# A minibinder for a mosquito galectin

The target was a galectin from mosquitoes (Culicidae), possibly a single domain of the protein.

Target sequence: MSKRPFTAQLPRTPEYGDEILIRGKLKSDARNFSVNFCLPRPAQVPDGQSPPHIAYHFRTIFHDDGSSAVIHNWKNSVWQAETVEENYWMVDRNEKFTLIFRFHEEVFKVFAEDTQHTPDYEFGHQLPVEAITLIELWDDIEYVEEIAFKYRNADR

Starting binder sequence: MKLEWIALNPEDFADMPLEELLEALRLGEYTDIEIEYLFDEDGNPAIIVYFPIEEDDETYYIRFIYDDDGDFELFVYDENGELLFSYEKKR

The two are predicted to dock like this:
């Protein structure tokens, strides 16, 4: 069977202070997990193809030798230059996770489990945040329980 | 979008695609819209769109529920959480 992502359409385009919360579980033997913040698909692009414009691609990889990494990228018709960082957030694939993305003025802020600490990762805005309409979750997911979109008032 | 219009025309929303509902809410300038995707064991989503309406010095809470089977539910609550109106359409 061909693999397809879990998808969630945003209730409106993001504003600074808004958050996306994801709850789920990766497969215990997961090798890849990705979150995409997608712009609208141009009419010329068939539905079966990858989105051409991704404002933020957050990828976690696990290697057979037990090492792992987080890869940040974005896509503007083609994938851009990766930024690779150590995986601090998904240490036990046997456990359920909560992952939170906050839209900040200069960066996406990524938090594992809750927001009561400094961000685990940050990624600079490469495409307009106000153009993001869709979230995709890809790869070795056992299940997704929830994707929630939380508006924040501008004063937050 | 007025509370009375929602209560009198629930079928208009039942056949409305989610994207169209979201656009209508944006045009109505609702600012406290929440959306949740809750997935069952098979990965099928239930989509809940929730927002308040201020009318005549009272607050009402509107909930639209779209599920994977195409079923639709609409709930209207007063500020105390009392259910005032509901509508359901199965497909």
């Amino acid at each position: 069977m061909s693999k397809r992502p879990f998808t969630a359409q945003l209730p409106r385009t993001p504003e600074y202070g808004d958050e996306i919360l994801i709850r789920g579980k990766l497969k215990s033997d997961a090798r890849n997990f990705s979150v995409n913040f997608c712009l609208p698909r141009p009419a010329q692009v068939p539905d079966g193809q990858s989105p051409p414009h991704i404002a933020y691609h957050f990828r976690t990889i696990f290697h057979d030798d037990g090492s792992s990494a987080v890869i940040h990228n974005w896509k503007n018709s083609v994938w851009q230059a990766e930024t690779v960082e150590e995986n601090y957030w998904m240490v036990d694939r046997n456990e359920k996770f909560t992952l939170i993305f906050r839209f900040h003025e200069e960066v996406f802020k990524v938090f594992a489990e809750d927001t009561q600490h400094t961000p685990d990762y940050e990624f600079g805005h490469q495409l307009p945040v106000e153009a993001i309409t869709l979230i995709e979750l890809w790869d070795d997911i056992e299940y997704v329980e929830e994707i929630a979109f939380k508006y924040r008032n501008a004063d937050r | 979008m007025k509370l009375e219009w929602i209560a009198l025309n629930p079928e208009d929303f039942a056949d409305m695609p989610l994207e169209e509902l979201l656009e209508a809410l944006r045009l109505g300038e609702y600012t406290d819209i929440e959306i949740e995707y809750l997935f069952d064991e098979d990965g099928n989503p239930a989509i809940i769109v929730y927002f308040p309406i201020e009318e005549d010095d009272e607050t009402y809470y509107i909930r639209f529920i779209y599920d994977d089977d195409g079923d639709f539910e609409l709930f209207v609550y007063d500020e105390n959480g009392e259910l005032l109106f509901s509508y359901e359409k199965k497909r």

All structures and effects on binding described here were predicted by computer, and none was measured.

## The binder's first strand and its surroundings

The starting design served as the first reference, the best design so far against which a variant was judged. The first variant changed L to Y at position 38, in the binder's first strand, and G to E at position 43, in its second. The reference had no reliable placement on the target, so neither old residue had identifiable partners. The pair was predicted to impair binding and was dropped. The variant's placement was also uncertain, leaving no contacts to explain the result.

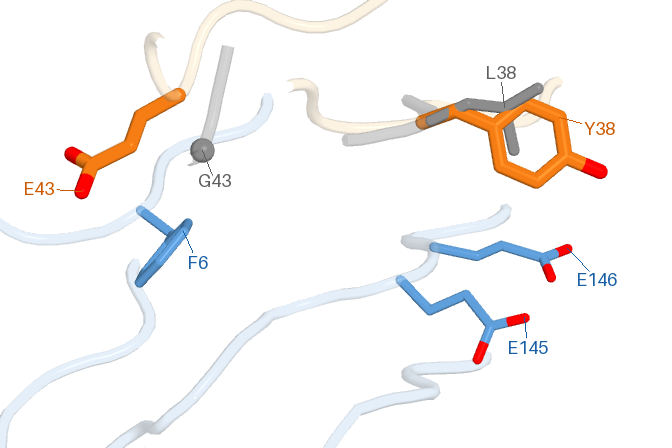
L to Y at position 38 and G to E at position 43, with old side chains in gray, new ones in orange, and target F6, E145 and E146 in blue. Here and below, any dashes link polar atoms that lie close in one sampled model; the text goes by what most predictions agree on, which may be fewer bonds.

The next variant combined L to M at position 22 in the third helix, R to Y at position 26 in a loop, and I to K at position 35 in the first strand. None of the old residues had defined target contacts. The modelled interaction got weaker, and the reference stayed. With no dependable complex, the loss could not be traced to any one substitution.

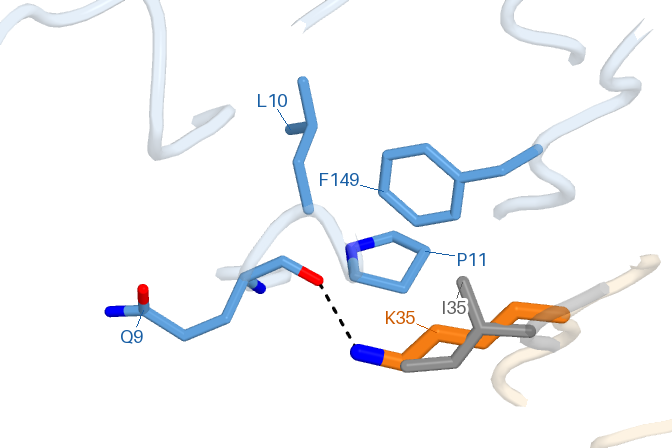
I to K at position 35, with target Q9, L10, P11 and F149.

A single substitution followed, F to Y at position 39, in the first strand. What F39 touched was unknown. This variant was expected to be a weaker binder and was not kept. Tyrosine adds only a hydroxyl to the ring, but the binder's position was too uncertain to show what that group met.

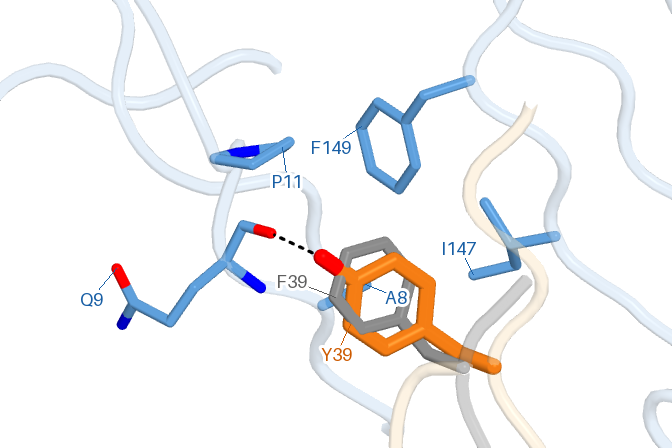
F to Y at position 39, with the binders superimposed near target A8, Q9, P11, I147 and F149.

E to Q at position 19, in the third helix, was then paired with F to L at position 39. This removed a charge and an aromatic ring, neither with an established partner. The combination was predicted to impair binding and was set aside. Again no trustworthy arrangement emerged to suggest why.

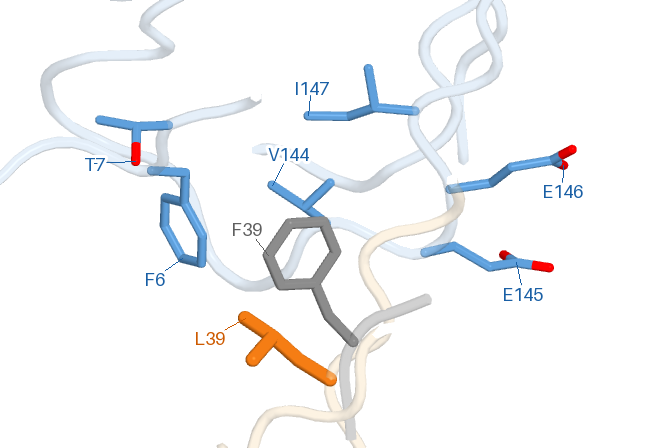
F to L at position 39, with target F6, T7 and V144 through I147.

Three substitutions in the first strand came together: I to F at position 35, E to D at position 36, and F to D at position 39. The old contacts were still undefined. A weaker binder was expected, so the reference remained. Aspartate generally suits strands poorly, but without a settled complex that was only a possible explanation.

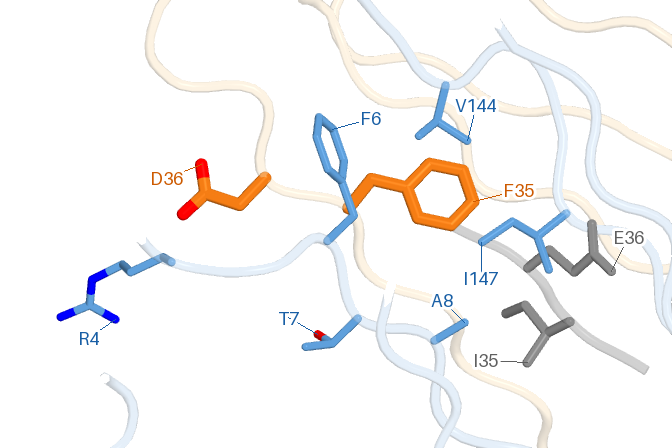
I to F at position 35 and E to D at position 36, with the binders superimposed near target R4, F6, T7, A8, V144 and I147.

F to M at position 39 exchanged the ring, still without known partners, for a flexible hydrophobic chain. The modelled interaction weakened, and F39 stayed. The methionine had no reliable contacts to interpret.

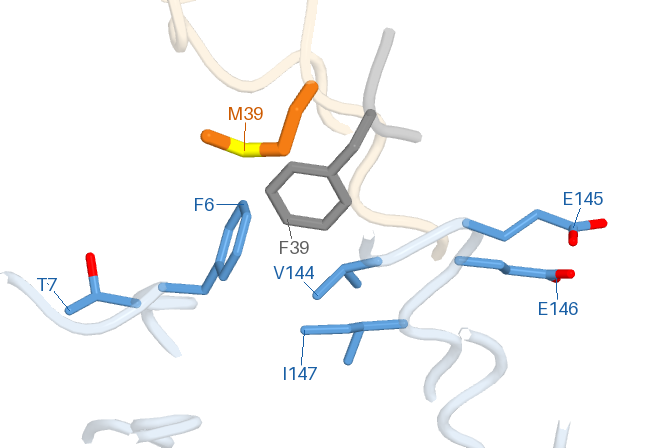
F to M at position 39, with target F6, T7 and V144 through I147.

Another variant changed L to V at position 18 and L to V at position 22, both in the third helix, along with I to D at position 35. No target contacts could be assigned to the old residues. The set was predicted to impair binding and was discarded. Valine is an indifferent helix former and aspartate a poor strand former, though the unresolved placement left the cause open.

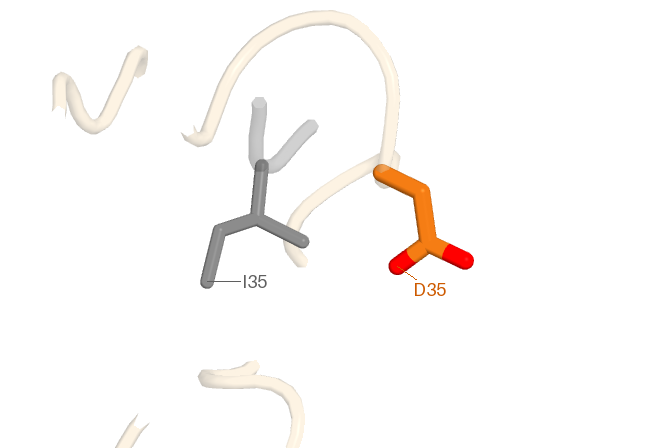
I to D at position 35, with the binders superimposed and no target residue near enough to be drawn.

E to V at position 36 replaced an acidic residue of the first strand, likewise without defined partners, with a small branched one. It was predicted to improve binding greatly, and this variant became the reference. The binder now took a well-defined place, its first strand paired with a target strand and V36 resting against target E146 and A148. Glutamate there may have been repelled by E146. Valine would relieve that repulsion, favor the strand conformation and offer a nonpolar surface to the small A148.

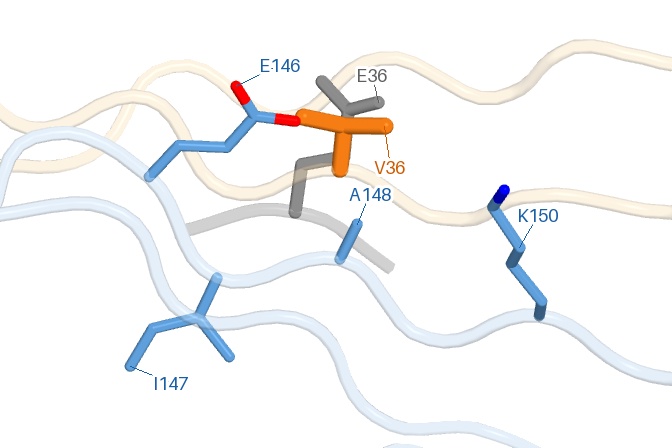
E to V at position 36, with target E146, I147, A148 and K150.

## Strand positions facing target Y151 and E146

With V36 in place, the next substitution was I to D at position 33. The backbone of I33 had been hydrogen bonded to that of target Y151. The modelled interaction got much weaker, and the variant was dropped. The binder no longer had a reliable placement. Aspartate has the same backbone groups as isoleucine, so its charge or its low preference for strands probably disturbed the pairing indirectly.

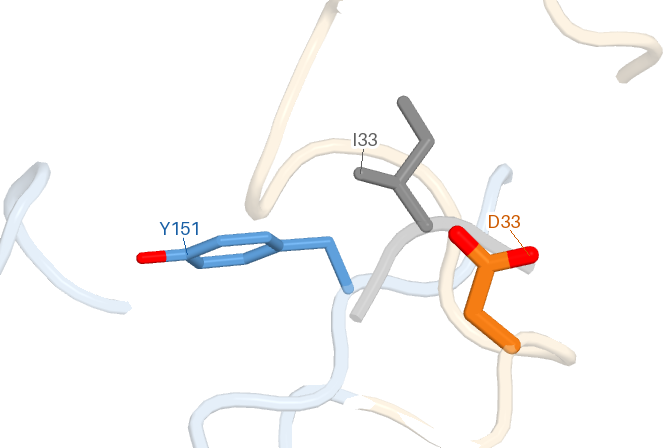
I to D at position 33, with the binders superimposed beside target Y151.

The following variant changed I to F at position 33, I to V at position 35, and L to K at position 38. I33 had made the backbone bond with target Y151. I35 had lain against target P11 and Y151 while pairing with the backbone of F149, and L38 had touched target E146. This variant was expected to be a stronger binder and became the reference.

F33 kept the backbone bond and also packed against target Y151. V35 preserved the contacts of isoleucine and added packing with target F149, while K38 formed a salt bridge with target E146. Nearby, binder D32 came to rest against target R152. Better hydrophobic fit and complementary charge were both plausible contributors, but no substitution was tested alone.

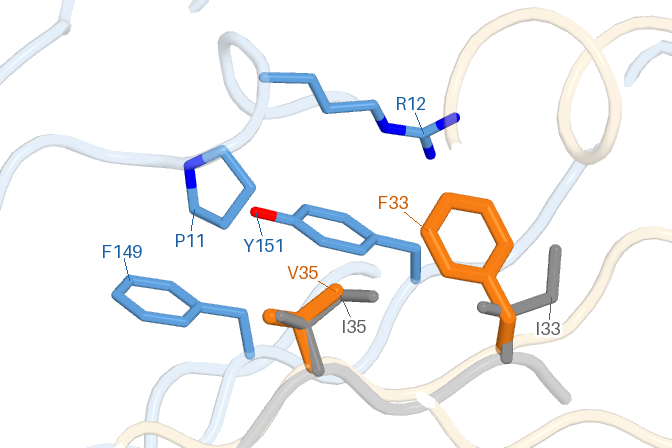
I to V at position 35 and I to F at position 33, with target P11, R12, F149 and Y151.

## The loop beside target R152 and N153

In the binder loop leading into the strand, T to S at position 31 accompanied D to S at position 32. T31 had only grazed target Y151 and N153. D32 had packed against target R152, formed a salt bridge with it, and hydrogen bonded to the backbone of N153. The pair was predicted to impair binding and was not carried forward.

Both serines made only glancing contacts, S31 with target R152, N153 and R156, and S32 with Y151 and R152. Binder L22 also lost its contact with target P11, and binder R26 left both its salt bridge with target E15 and its like-charged neighbor, target R12. Losing the interactions of D32 was a reasonable explanation, though not an isolated one.

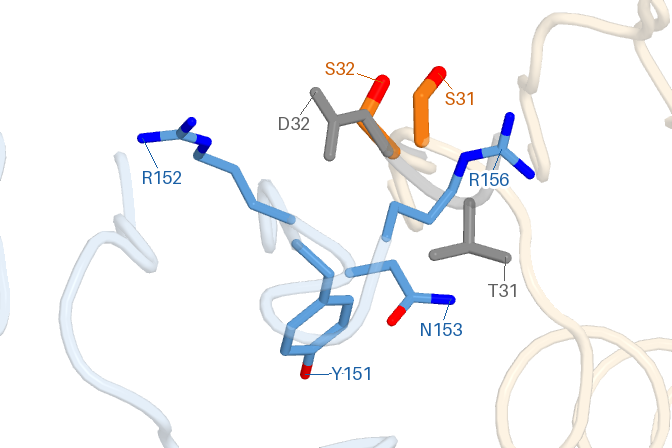
D to S at position 32 and T to S at position 31, with target Y151, R152, N153 and R156.

Next came D to Y at position 32 with E to D at position 34. D32 had engaged target R152 and N153, whereas E34, in the strand, had merely brushed target A148, F149 and K150. Predicted binding was essentially unchanged, and the reference was retained.

Y32 still lay against target R152, and D34 now supplied the salt bridge to it. Binder R26 traded its charge interactions for packing against target R12, binder Y30 gained a backbone hydrogen bond to R12, and binder Y37 lost contact with target A8. Gains and losses may have cancelled, with R152 accepting an acidic partner from either position.

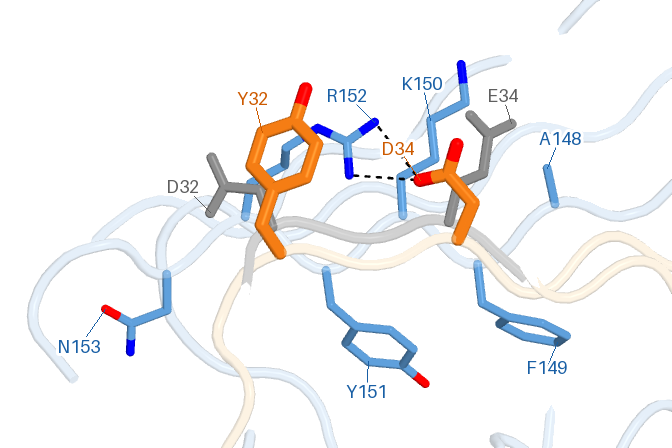
D to Y at position 32 and E to D at position 34, with target A148 through N153.

## The loop and the strand's aromatic residues

One variant combined R to N at position 26, E to Y at position 34, and Y to F at position 37. R26 had formed a salt bridge with target E15 while close to the positive R12, and E34 had made only light contacts. Y37 had nestled against target A8, P11 and F149, hydrogen bonded to the backbone of Q9, and paired its own backbone with I147. A much weaker binder was expected, and the variant was discarded.

No dependable placement remained. Phenylalanine lacks the hydroxyl that presumably reached target Q9, which made position 37 a suspect, but either of the other substitutions could have contributed.

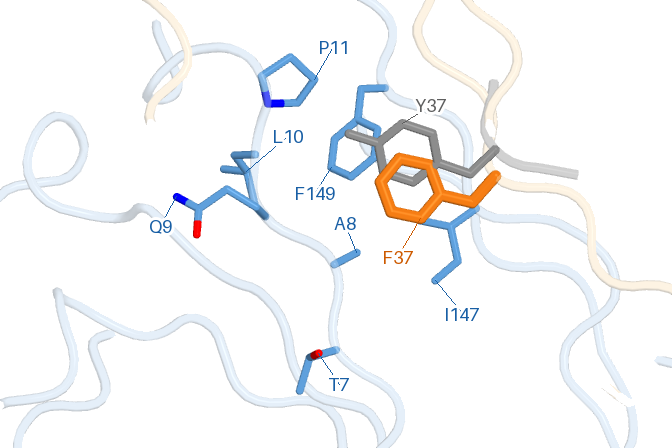
Y to F at position 37, with target T7 through P11, I147 and F149.

T to V at position 31 was then tried with F to S at position 39. T31 had lightly touched target Y151 and N153. F39 had sat among target F6, V144, E145, E146 and I147, its backbone bonded to that of E145. The modelled interaction became far weaker, so the reference stood. The binder again lost its defined position. Serine could hardly cover the surface that the ring had occupied, although this variant alone could not separate the two substitutions.

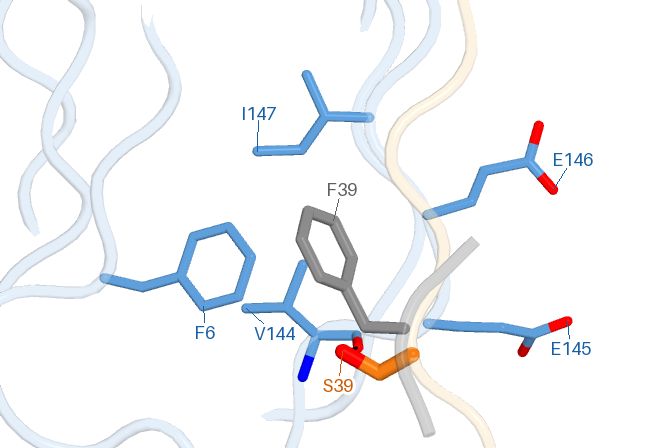
F to S at position 39, with target F6 and V144 through I147.

T to V at position 31 was also made by itself, replacing the threonine that skimmed target Y151 and N153. The modelled interaction stayed about the same, and T31 was kept. V31 gained a backbone hydrogen bond with target N153, to no evident benefit. Since this substitution was tolerated, the previous large loss most likely came from serine at position 39.

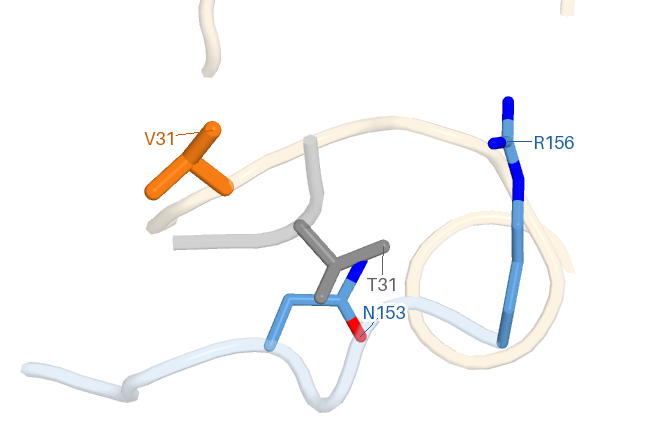
T to V at position 31, with target N153 and R156.

L to D at position 8, in the binder's first helix, was combined with F to Y at position 39. L8 had no persistent target contact, while F39 had covered target F6 and V144 through I147. The pair was predicted to improve binding, and the variant became the reference.

D8 made no steady contact either, and Y39 kept the packing partners and backbone bond of phenylalanine. Elsewhere, binder L18 gained contact with target P11, while binder R26 lost its salt bridge with target E15 and its closeness to R12. These contacts did not clearly explain the gain. The same substitution at position 39 had been predicted to impair binding in the starting design, so the benefit may have come from D8, or from tyrosine acting differently once the strand was paired.

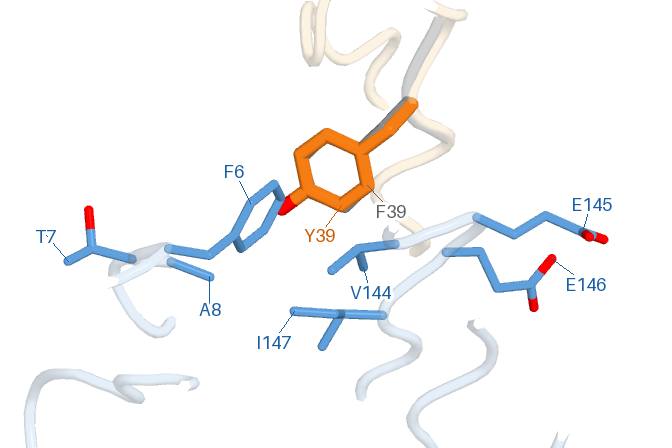
F to Y at position 39, with target F6, T7, A8 and V144 through I147.

## The interface as a whole

That last reference was the best design overall, expected to be a far stronger binder than the starting one. It carried D8, F33, V35, V36, K38 and Y39, and its interface was modelled with confidence.

Final binder sequence: MKLEWIADNPEDFADMPLEELLEALRLGEYTDFEVVYKYDEDGNPAIIVYFPIEEDDETYYIRFIYDDDGDFELFVYDENGELLFSYEKKR

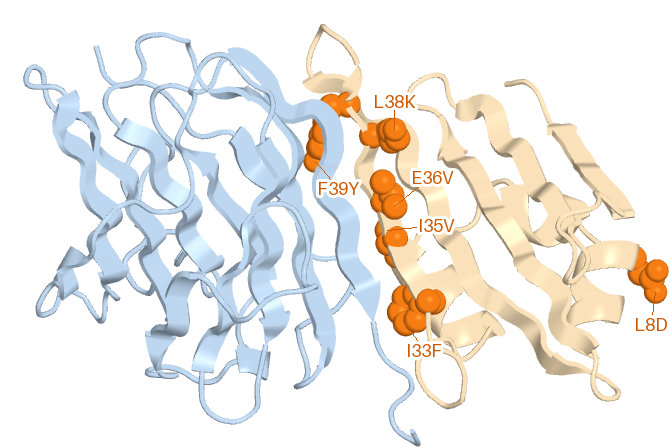
The whole final complex, with the target in pale blue, the binder in pale orange, and side chains that differ from the start as orange spheres.

The predictions favored a binder that laid a strand alongside the target's own. Binder positions 33, 35, 37 and 39 made backbone hydrogen bonds with target Y151, F149, I147 and E145, respectively, and carried hydrophobic or aromatic side chains. The favored set was phenylalanine at 33 against target Y151 and R12, valine at 35 against P11 and F149, tyrosine at 37 reaching the backbone of Q9, and an aromatic ring at 39 beside F6. Binder L18 and L22 added cover over target P11.

Between those positions, the predictions favored side chains compatible with the negative target E146. Small, uncharged valine at 36 gave the clearest gain from a single substitution, and lysine at 38 belonged to a favorable combination. Near target R152, an acidic residue at binder position 32 or 34 appeared useful.

The predictions argued most directly against glutamate at 36, aspartate at 33 and serine at 39. Less certainly, because the substitutions came in groups, they also argued against removing the hydroxyl of binder Y37 or leaving target R152 without an acidic partner.